Target, the magnesium and cobalt transport protein CorA from Bacteroides (possibly one domain of it): MKIDVYEPLANFAGKEDSWVWIEDYSDKDEYAELDDILRFLNGEIQRRDLPETVRSMDAEELRKEYTRRFPVMMGKALQSIGKDIETGEIKMEIDFTSLQKLAD

Starting design, an 80-residue minibinder: SELKRILEKVLKELEKRIGDNPDAKEAARMMSEIFERGEPITAEEFRKLTRLFQKVKNSGEDPKLAILIGFAIMLLIQIN

Here is the predicted structure of the unmutated complex.
Amino acid sequence: MKIDVYEPLANFAGKEDSWVWIEDYSDKDEYAELDDILRFLNGEIQRRDLPETVRSMDAEELRKEYTRRFPVMMGKALQSIGKDIETGEIKMEIDFTSLQKLAD
Amino acid sequence: SELKRILEKVLKELEKRIGDNPDAKEAARMMSEIFERGEPITAEEFRKLTRLFQKVKNSGEDPKLAILIGFAIMLLIQIN
Repeated sequence: MKIDVYEPLANFAGKEDSWVWIEDYSDKDEYAELDDILRFLNGEIQRRDLPETVRSMDAEELRKEYTRRFPVMMGKALQSIGKDIETGEIKMEIDFTSLQKLAD
Repeated sequence: SELKRILEKVLKELEKRIGDNPDAKEAARMMSEIFERGEPITAEEFRKLTRLFQKVKNSGEDPKLAILIGFAIMLLIQIN
């Protein structure tokens, strides 16, 4: 496999407003740690900037840690989004105004 | 848009990694159809995609596949 799964996520990591839904529906500390791991693997931050819990891990260990933890966080986020859809706090029907703003 | 370009890349990586996983194959097919149609994801589609994500995640066979599916679902929501 030429392109690893981390590459598209790494291109997204650290960009302002790129993670609005994930950040809003994720455990804040877990999201921040996973984002730090991805930024380190992408060369954006130094080892000393990693959370202490993972600071000693090499790149392969960090990739494994990210791969283990991200689906769990995502599952919790998707469940929380689903609850807000059921209560009507999120409208999943056509939102023409939002679609036009994104397309513009 | 930037989000649409990222989603395209994620869906391409997902297609490469599906292998024989029927839940991942169905999720990829649904997400590609939703993306191409250009309309918001429906609540029914979100529930089905979330269920497929959970099946792939819980199988434990390929955690990277679960990452791609989860990320793609979130991008579809954000675009809509």

The site on the target included a largely hydrophobic helical surface running from Y66 to E86, the nearby L9, F12 and W19 to I22, and a loop around M92. The starting binder laid helix 3 along target P71 to I85 and set helix 4 against target Y66 to I81, W21 and I22, while helix 1 reached target F12. All structures and outcomes here were computed, not measured, with each effect judged by comparing predicted interfaces. Each variant was made from, and compared with, the working design, meaning the best one up to that point.

## Variant 1: P40F/I79Y

Binder P40, in the loop before helix 3, lay against target E93 and I94, while I79 on helix 4 had no consistent partner. With both made aromatic, the design ranked about the same, and neither mutation was kept. F40 and Y79 found no lasting hold on the target, so the added bulk apparently went unused, and the proline's contacts seemed dispensable.

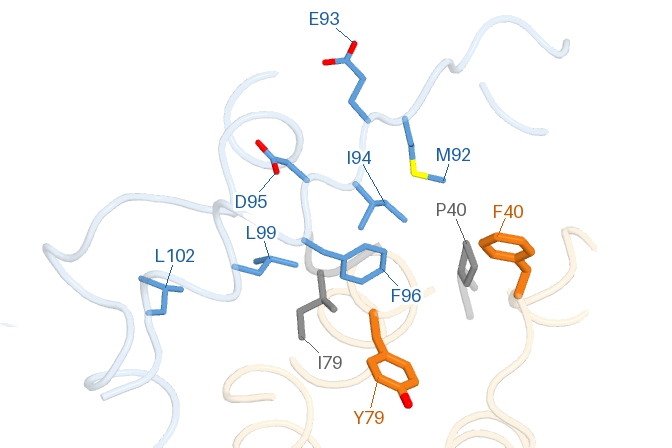
P40F/I79Y near target M92 to F96, with old side chains in gray, new ones in orange and target residues in blue. Throughout, dashed lines are the polar contacts of just the one model drawn; the description keeps to bonds found in a majority of the models.

## Variant 2: I6M/A43K

On binder helix 1, I6 rested on target F12, and on helix 3, A43 grazed target I85 and M92. Predicted binding was weaker, and the pair was dropped. The variant could not be placed reliably on the target. A long, charged lysine may have suited the tight hydrophobic spot at 43 poorly, though the more flexible methionine could also have been responsible.

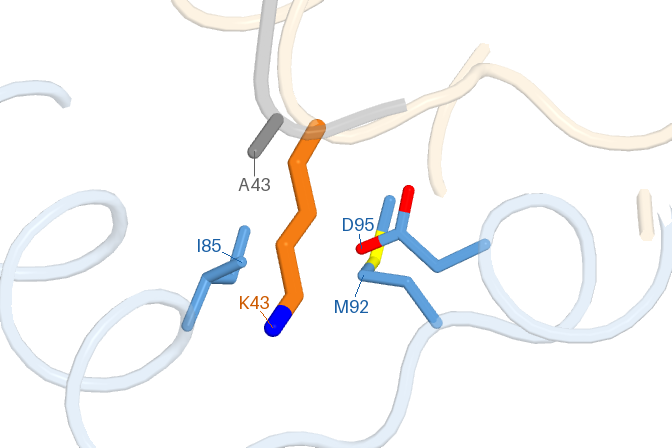
A43K with target I85, M92 and D95.

## Variant 3: E2R/F71D

Binder E2 formed a salt bridge with target K15, and F71 on helix 4 sat among target L9, F12 and I22. The modelled interface improved, and this became the working design.

The new side chains made only glancing contacts, R2 with target F12 to G14 and D17, and D71 with target E7 to L9 and M74. The whole binder shifted. Its Q54 gained a hydrogen bond to the backbone of target G75, L3 moved from target F12 to D17, and I6 reached target L9, while A66 and L68 lost their contacts. Trading a well-packed phenylalanine for aspartate is usually costly, so the benefit probably came from the new placement. It could not be assigned to either mutation alone.

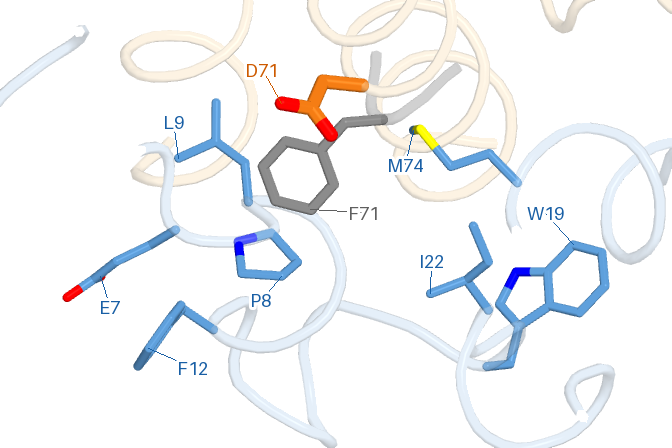
F71D with target E7, P8, L9, F12, I22 and M74.

## Variant 4: R2E/F46L

This variant restored glutamate at the lightly engaged binder position 2 and replaced F46, whose ring lay on target L78, I81, G82 and I85. It ranked far lower, with no dependable binding arrangement, and was discarded. Leucine may have been too small to cover that hydrophobic patch, but the reversal also put a negative charge near target D17.

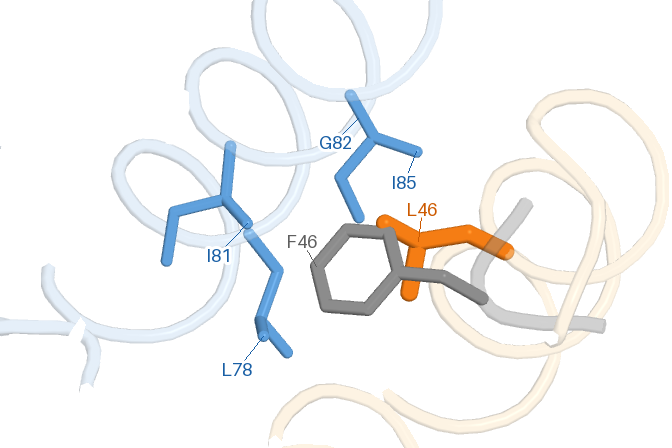
F46L with target L78, I81, G82 and I85.

## Variant 5: D71I

Binder D71 only brushed target E7, P8, L9 and M74. Changing it to isoleucine was expected to hurt, and the aspartate stayed. I71 did settle against target L9, but the binder moved again and recovered some of its starting contacts, including L3 with target F12 and L68 with target V5. Meanwhile I6 left target L9 and T50 left target L78. The extra hydrophobic contact seemed to come at the price of a poorer overall fit.

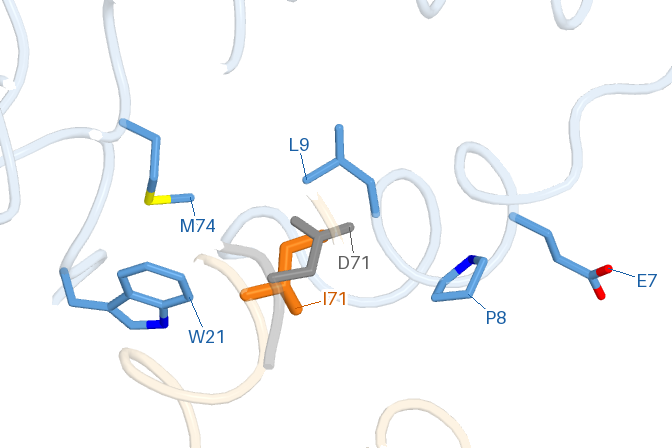
D71I with target E7, P8, L9, W21 and M74.

## Variant 6: F46I/K57W

Both positions were on binder helix 3, where F46 covered the patch from target L78 to I85 and K57 leaned on target P71. The modelled interface deteriorated sharply, and neither mutation was retained. No trustworthy complex emerged. Isoleucine lacks the broad face of phenylalanine and tryptophan may have crowded target P71, so either could have been at fault.

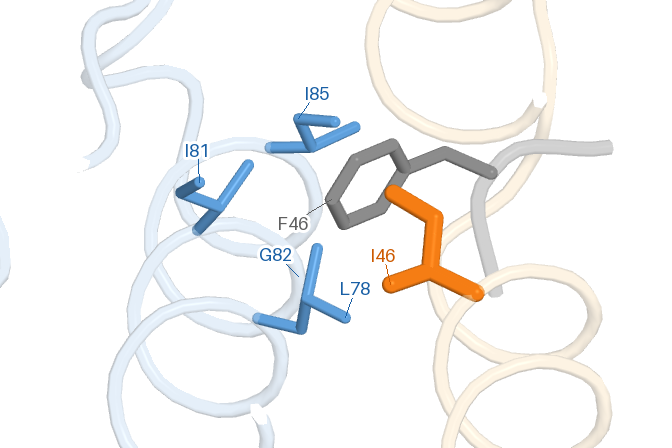
F46I with target L78, I81, G82 and I85.

## Variant 7: K57E/I73P

Binder K57 touched target P71, and I73, within helix 4, touched target L78. Predicted binding was much weaker, leaving the working design unchanged. The binder's position became uncertain. Proline cannot donate the backbone hydrogen bond that a helix needs, so it plausibly distorted helix 4, although the charge reversal at 57 was not tested separately.

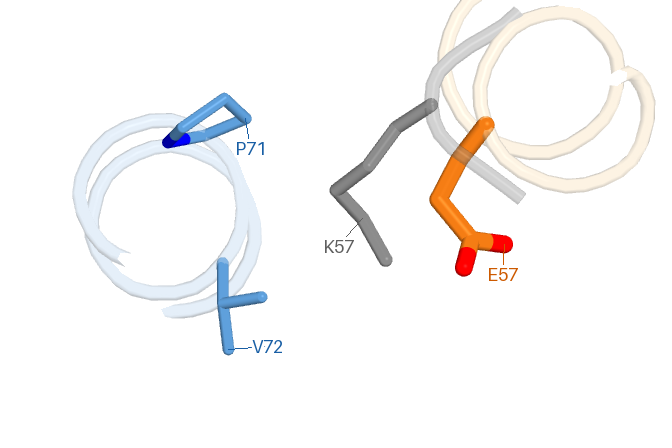
K57E with target P71 and V72, the variant superimposed on the earlier design's pose.

## Variant 8: R47H/N80Y

R47 on binder helix 3 made a salt bridge with target E86, whereas the terminal N80 had no regular contact. The variant ranked lower and was set aside. H47 lay against target G82 and E86 without the salt bridge, Y80 found no partner, and binder I6 lost target L9. The small, polar histidine ring may have offered too little packing to repay the lost charge pair.

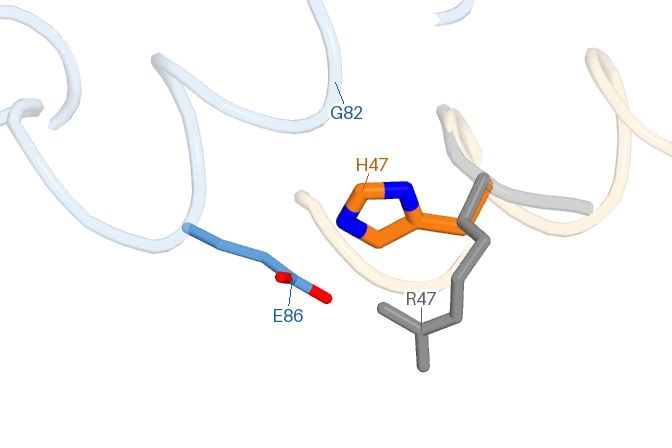
R47H with target G82 and E86.

## Variant 9: P63S/D71M

At the start of binder helix 4, P63 rested on target T67, and further along D71 skimmed target E7 to L9 and M74. Together these mutations were expected to hurt badly, and they were not carried forward. The prediction gave no clear docking arrangement. A hydrophobic residue at 71 had already ranked below aspartate, and removing the rigid proline may have loosened the helix end as well.

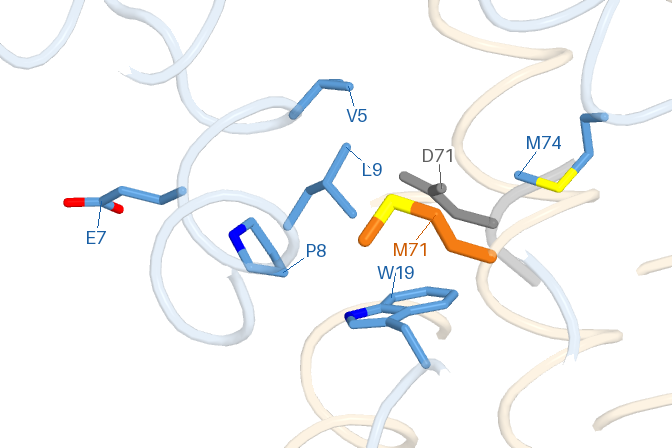
D71M with target E7, P8, L9, W19 and M74.

## Variant 10: Q78L

Near the end of binder helix 4, Q78 contacted and hydrogen-bonded to target S18, and also bonded to the backbone of target W19 and V20. With leucine there, predicted binding was far weaker, so glutamine remained. The binder no longer had a well-defined place on the target. Leucine's side chain cannot form hydrogen bonds, and it would probably have left the target's polar backbone groups covered but unpaired.

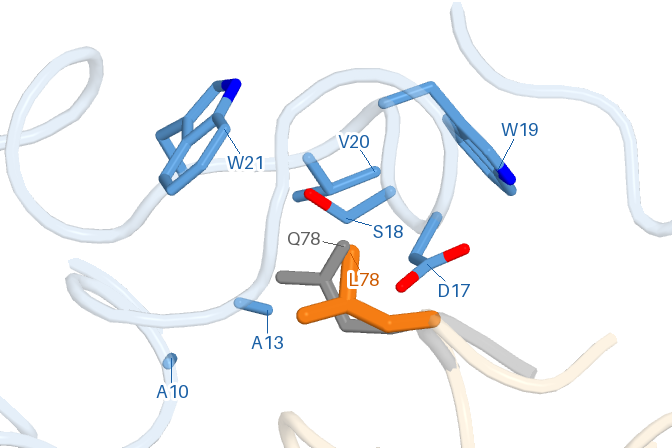
Q78L with target S18, W19, V20 and W21, the variant overlaid on the earlier design's pose.

## Variant 11: D71F/Q78A

Here phenylalanine returned in place of binder D71, which had lightly touched target E7 to L9 and M74, and alanine replaced Q78, the hydrogen-bonding partner of target S18 to V20. The design ranked much lower and was rejected. Its placement was too uncertain to read contacts from. The result agreed with the separate trials at both positions, since it removed the amide at 78 and made 71 hydrophobic.

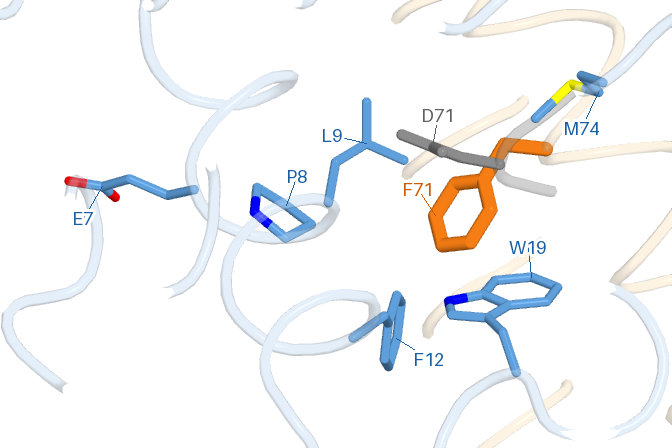
D71F with target E7, P8, L9, F12, W19 and M74.

## Variant 12: K64H/I67V

On binder helix 4, K64 formed a salt bridge with target D4 and touched target Y6, while I67 nestled among target Y6, F70, P71 and M74. Predicted binding was essentially unchanged, and the working design stood. H64 had no persistent contact and V67 kept only target F70. Elsewhere, binder I6 lost target L9 and I77 lost target V20. The contacts did not explain why these losses cost so little.

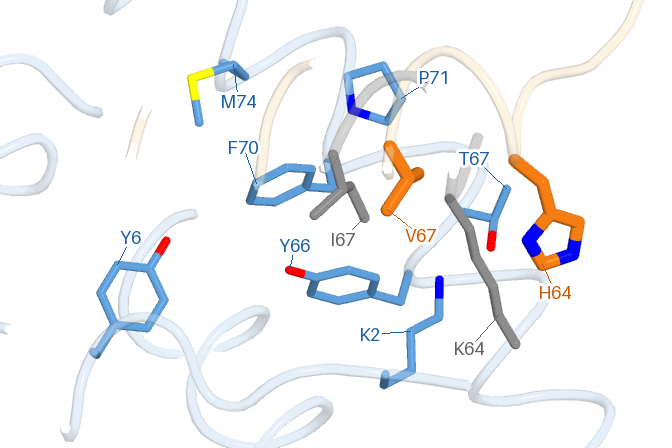
K64H/I67V with target Y6, Y66, T67, F70, P71 and M74.

## Variant 13: Q78N

This mutation shortened binder Q78, which had bonded to target S18 and the backbone of W19 and V20, by one methylene. The variant ranked higher and became the working design.

N78 lay against target W19 and V20 and kept the hydrogen bond to the V20 backbone. Binder L3 moved from target D17 to W19 and I6 from target L9 to F12, while I73 lost target L78. The shorter amide appeared to preserve the polar anchor that leucine and alanine could not supply, while letting helix 1 settle on the target's aromatic residues.

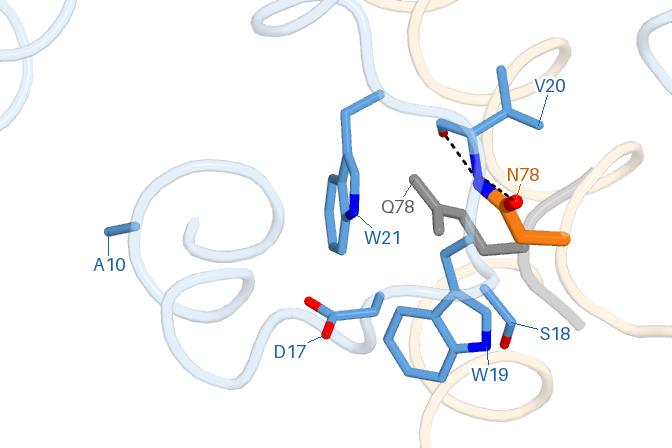
Q78N with target S18, W19, V20 and W21.

## Variant 14: P63N/N78L

These positions sat at opposite ends of binder helix 4, P63 against target T67 and N78 against target W19 and V20, with its bond to the V20 backbone. The modelled interface deteriorated severely, and both mutations were dropped. No reliable complex was predicted. Leucine at 78 had been very costly on its own, so the missing hydrogen bond could account for the result, leaving the effect of P63N unknown.

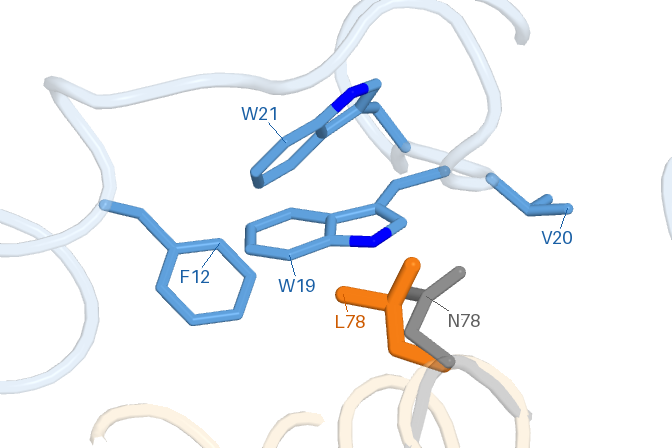
N78L with target F12, W19, V20 and W21, the variant superimposed on the earlier design's pose.

## Variant 15: A43P/F46A

On binder helix 3, A43 made slight contact with target I85 and E86, and F46 spanned target L78, I81, G82 and I85. Predicted binding became far weaker, and the pair was not kept. The binder failed to settle convincingly on the target. Alanine at 46 would have left the hydrophobic patch largely bare, and proline may also have disturbed the start of the helix.

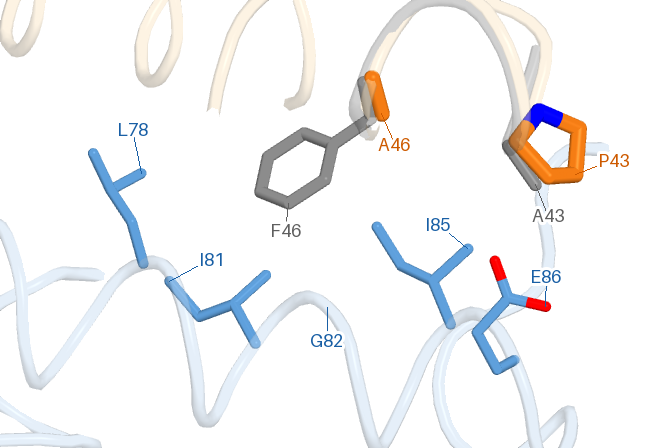
A43P/F46A with target L78, I81, G82, I85 and E86, the variant overlaid on the earlier design's pose.

## Variant 16: R47F/K64E

Binder R47 still held its salt bridge with target E86, but K64 by now only grazed target K2 and V5. The modelled interface improved, and both mutations were carried forward.

F47 spread over target G82, I85 and E86, while E64 formed a salt bridge with target R63 and touched target Y6 and T67. Binder T42 reached target E93, A43 made a backbone-to-backbone hydrogen bond with that same residue, and I67 gained target T67, though F46 lost target G82. Phenylalanine probably extended the hydrophobic contact to I85 in a way histidine had not, and glutamate gave an underused position a charged partner. Their separate contributions were not resolved.

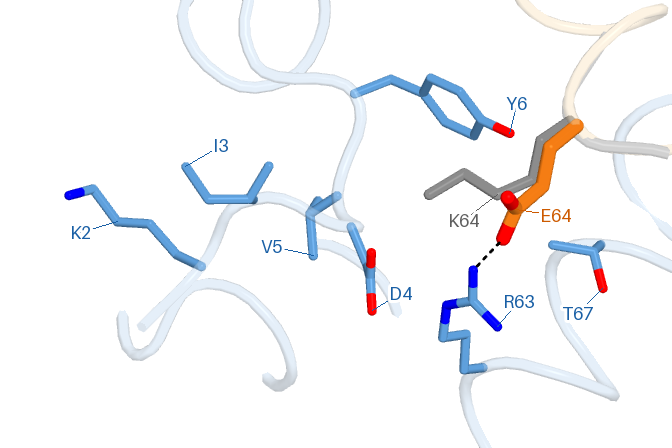
K64E with target Y6, R63 and T67.

## The final design

Variant 16 was the best overall, carrying E2R/R47F/K64E/F71D/Q78N. It ranked far higher than the starting design, and its interface was predicted with confidence.

Final sequence: SRLKRILEKVLKELEKRIGDNPDAKEAARMMSEIFERGEPITAEEFFKLTRLFQKVKNSGEDPELAILIGDAIMLLININ

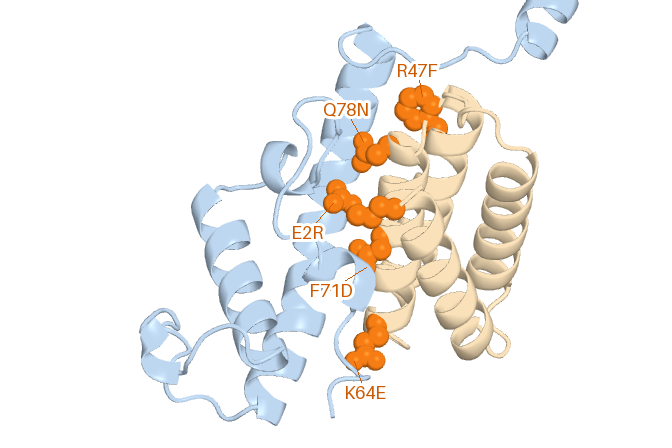
The final complex, with the target in pale blue, the binder in pale orange and the side chains that differ from the start as orange spheres.

## What this target wants

The predictions favored broad hydrophobic coverage of the target helix from P71 to I85, supplied by binder F46, F47 and F53 with help from I73. Every variant with a smaller residue at 46 ranked far lower, though each carried a second mutation. Binder I67 covered the target's Y66 to P71 region, where valine was tolerated alongside K64H. Binder M74 and I77 supplied further nonpolar contacts around target V20 to I22, I81 and M92, and L3 and I6 covered target F12.

The clearest polar preference was an amide at binder position 78 that could bond to the backbone of target V20, with asparagine ahead of glutamine. The best model also paired binder E64 with target R63, binder Q54 with the backbone of target G75, and the backbone of binder A43 with that of target E93. At binder position 71, aspartate outranked isoleucine despite making little contact, apparently through its effect on the binder's placement.

The predictions argued against nonpolar side chains at binder position 78 and a return to hydrophobic ones at 71. Less certainly, because the mutations came in pairs, they also disfavored shrinking F46, replacing A43, K57 or P63, and putting proline inside helix 4. Aromatic residues at binder positions 40, 79 and 80 found no lasting partner on the target and brought no predicted gain.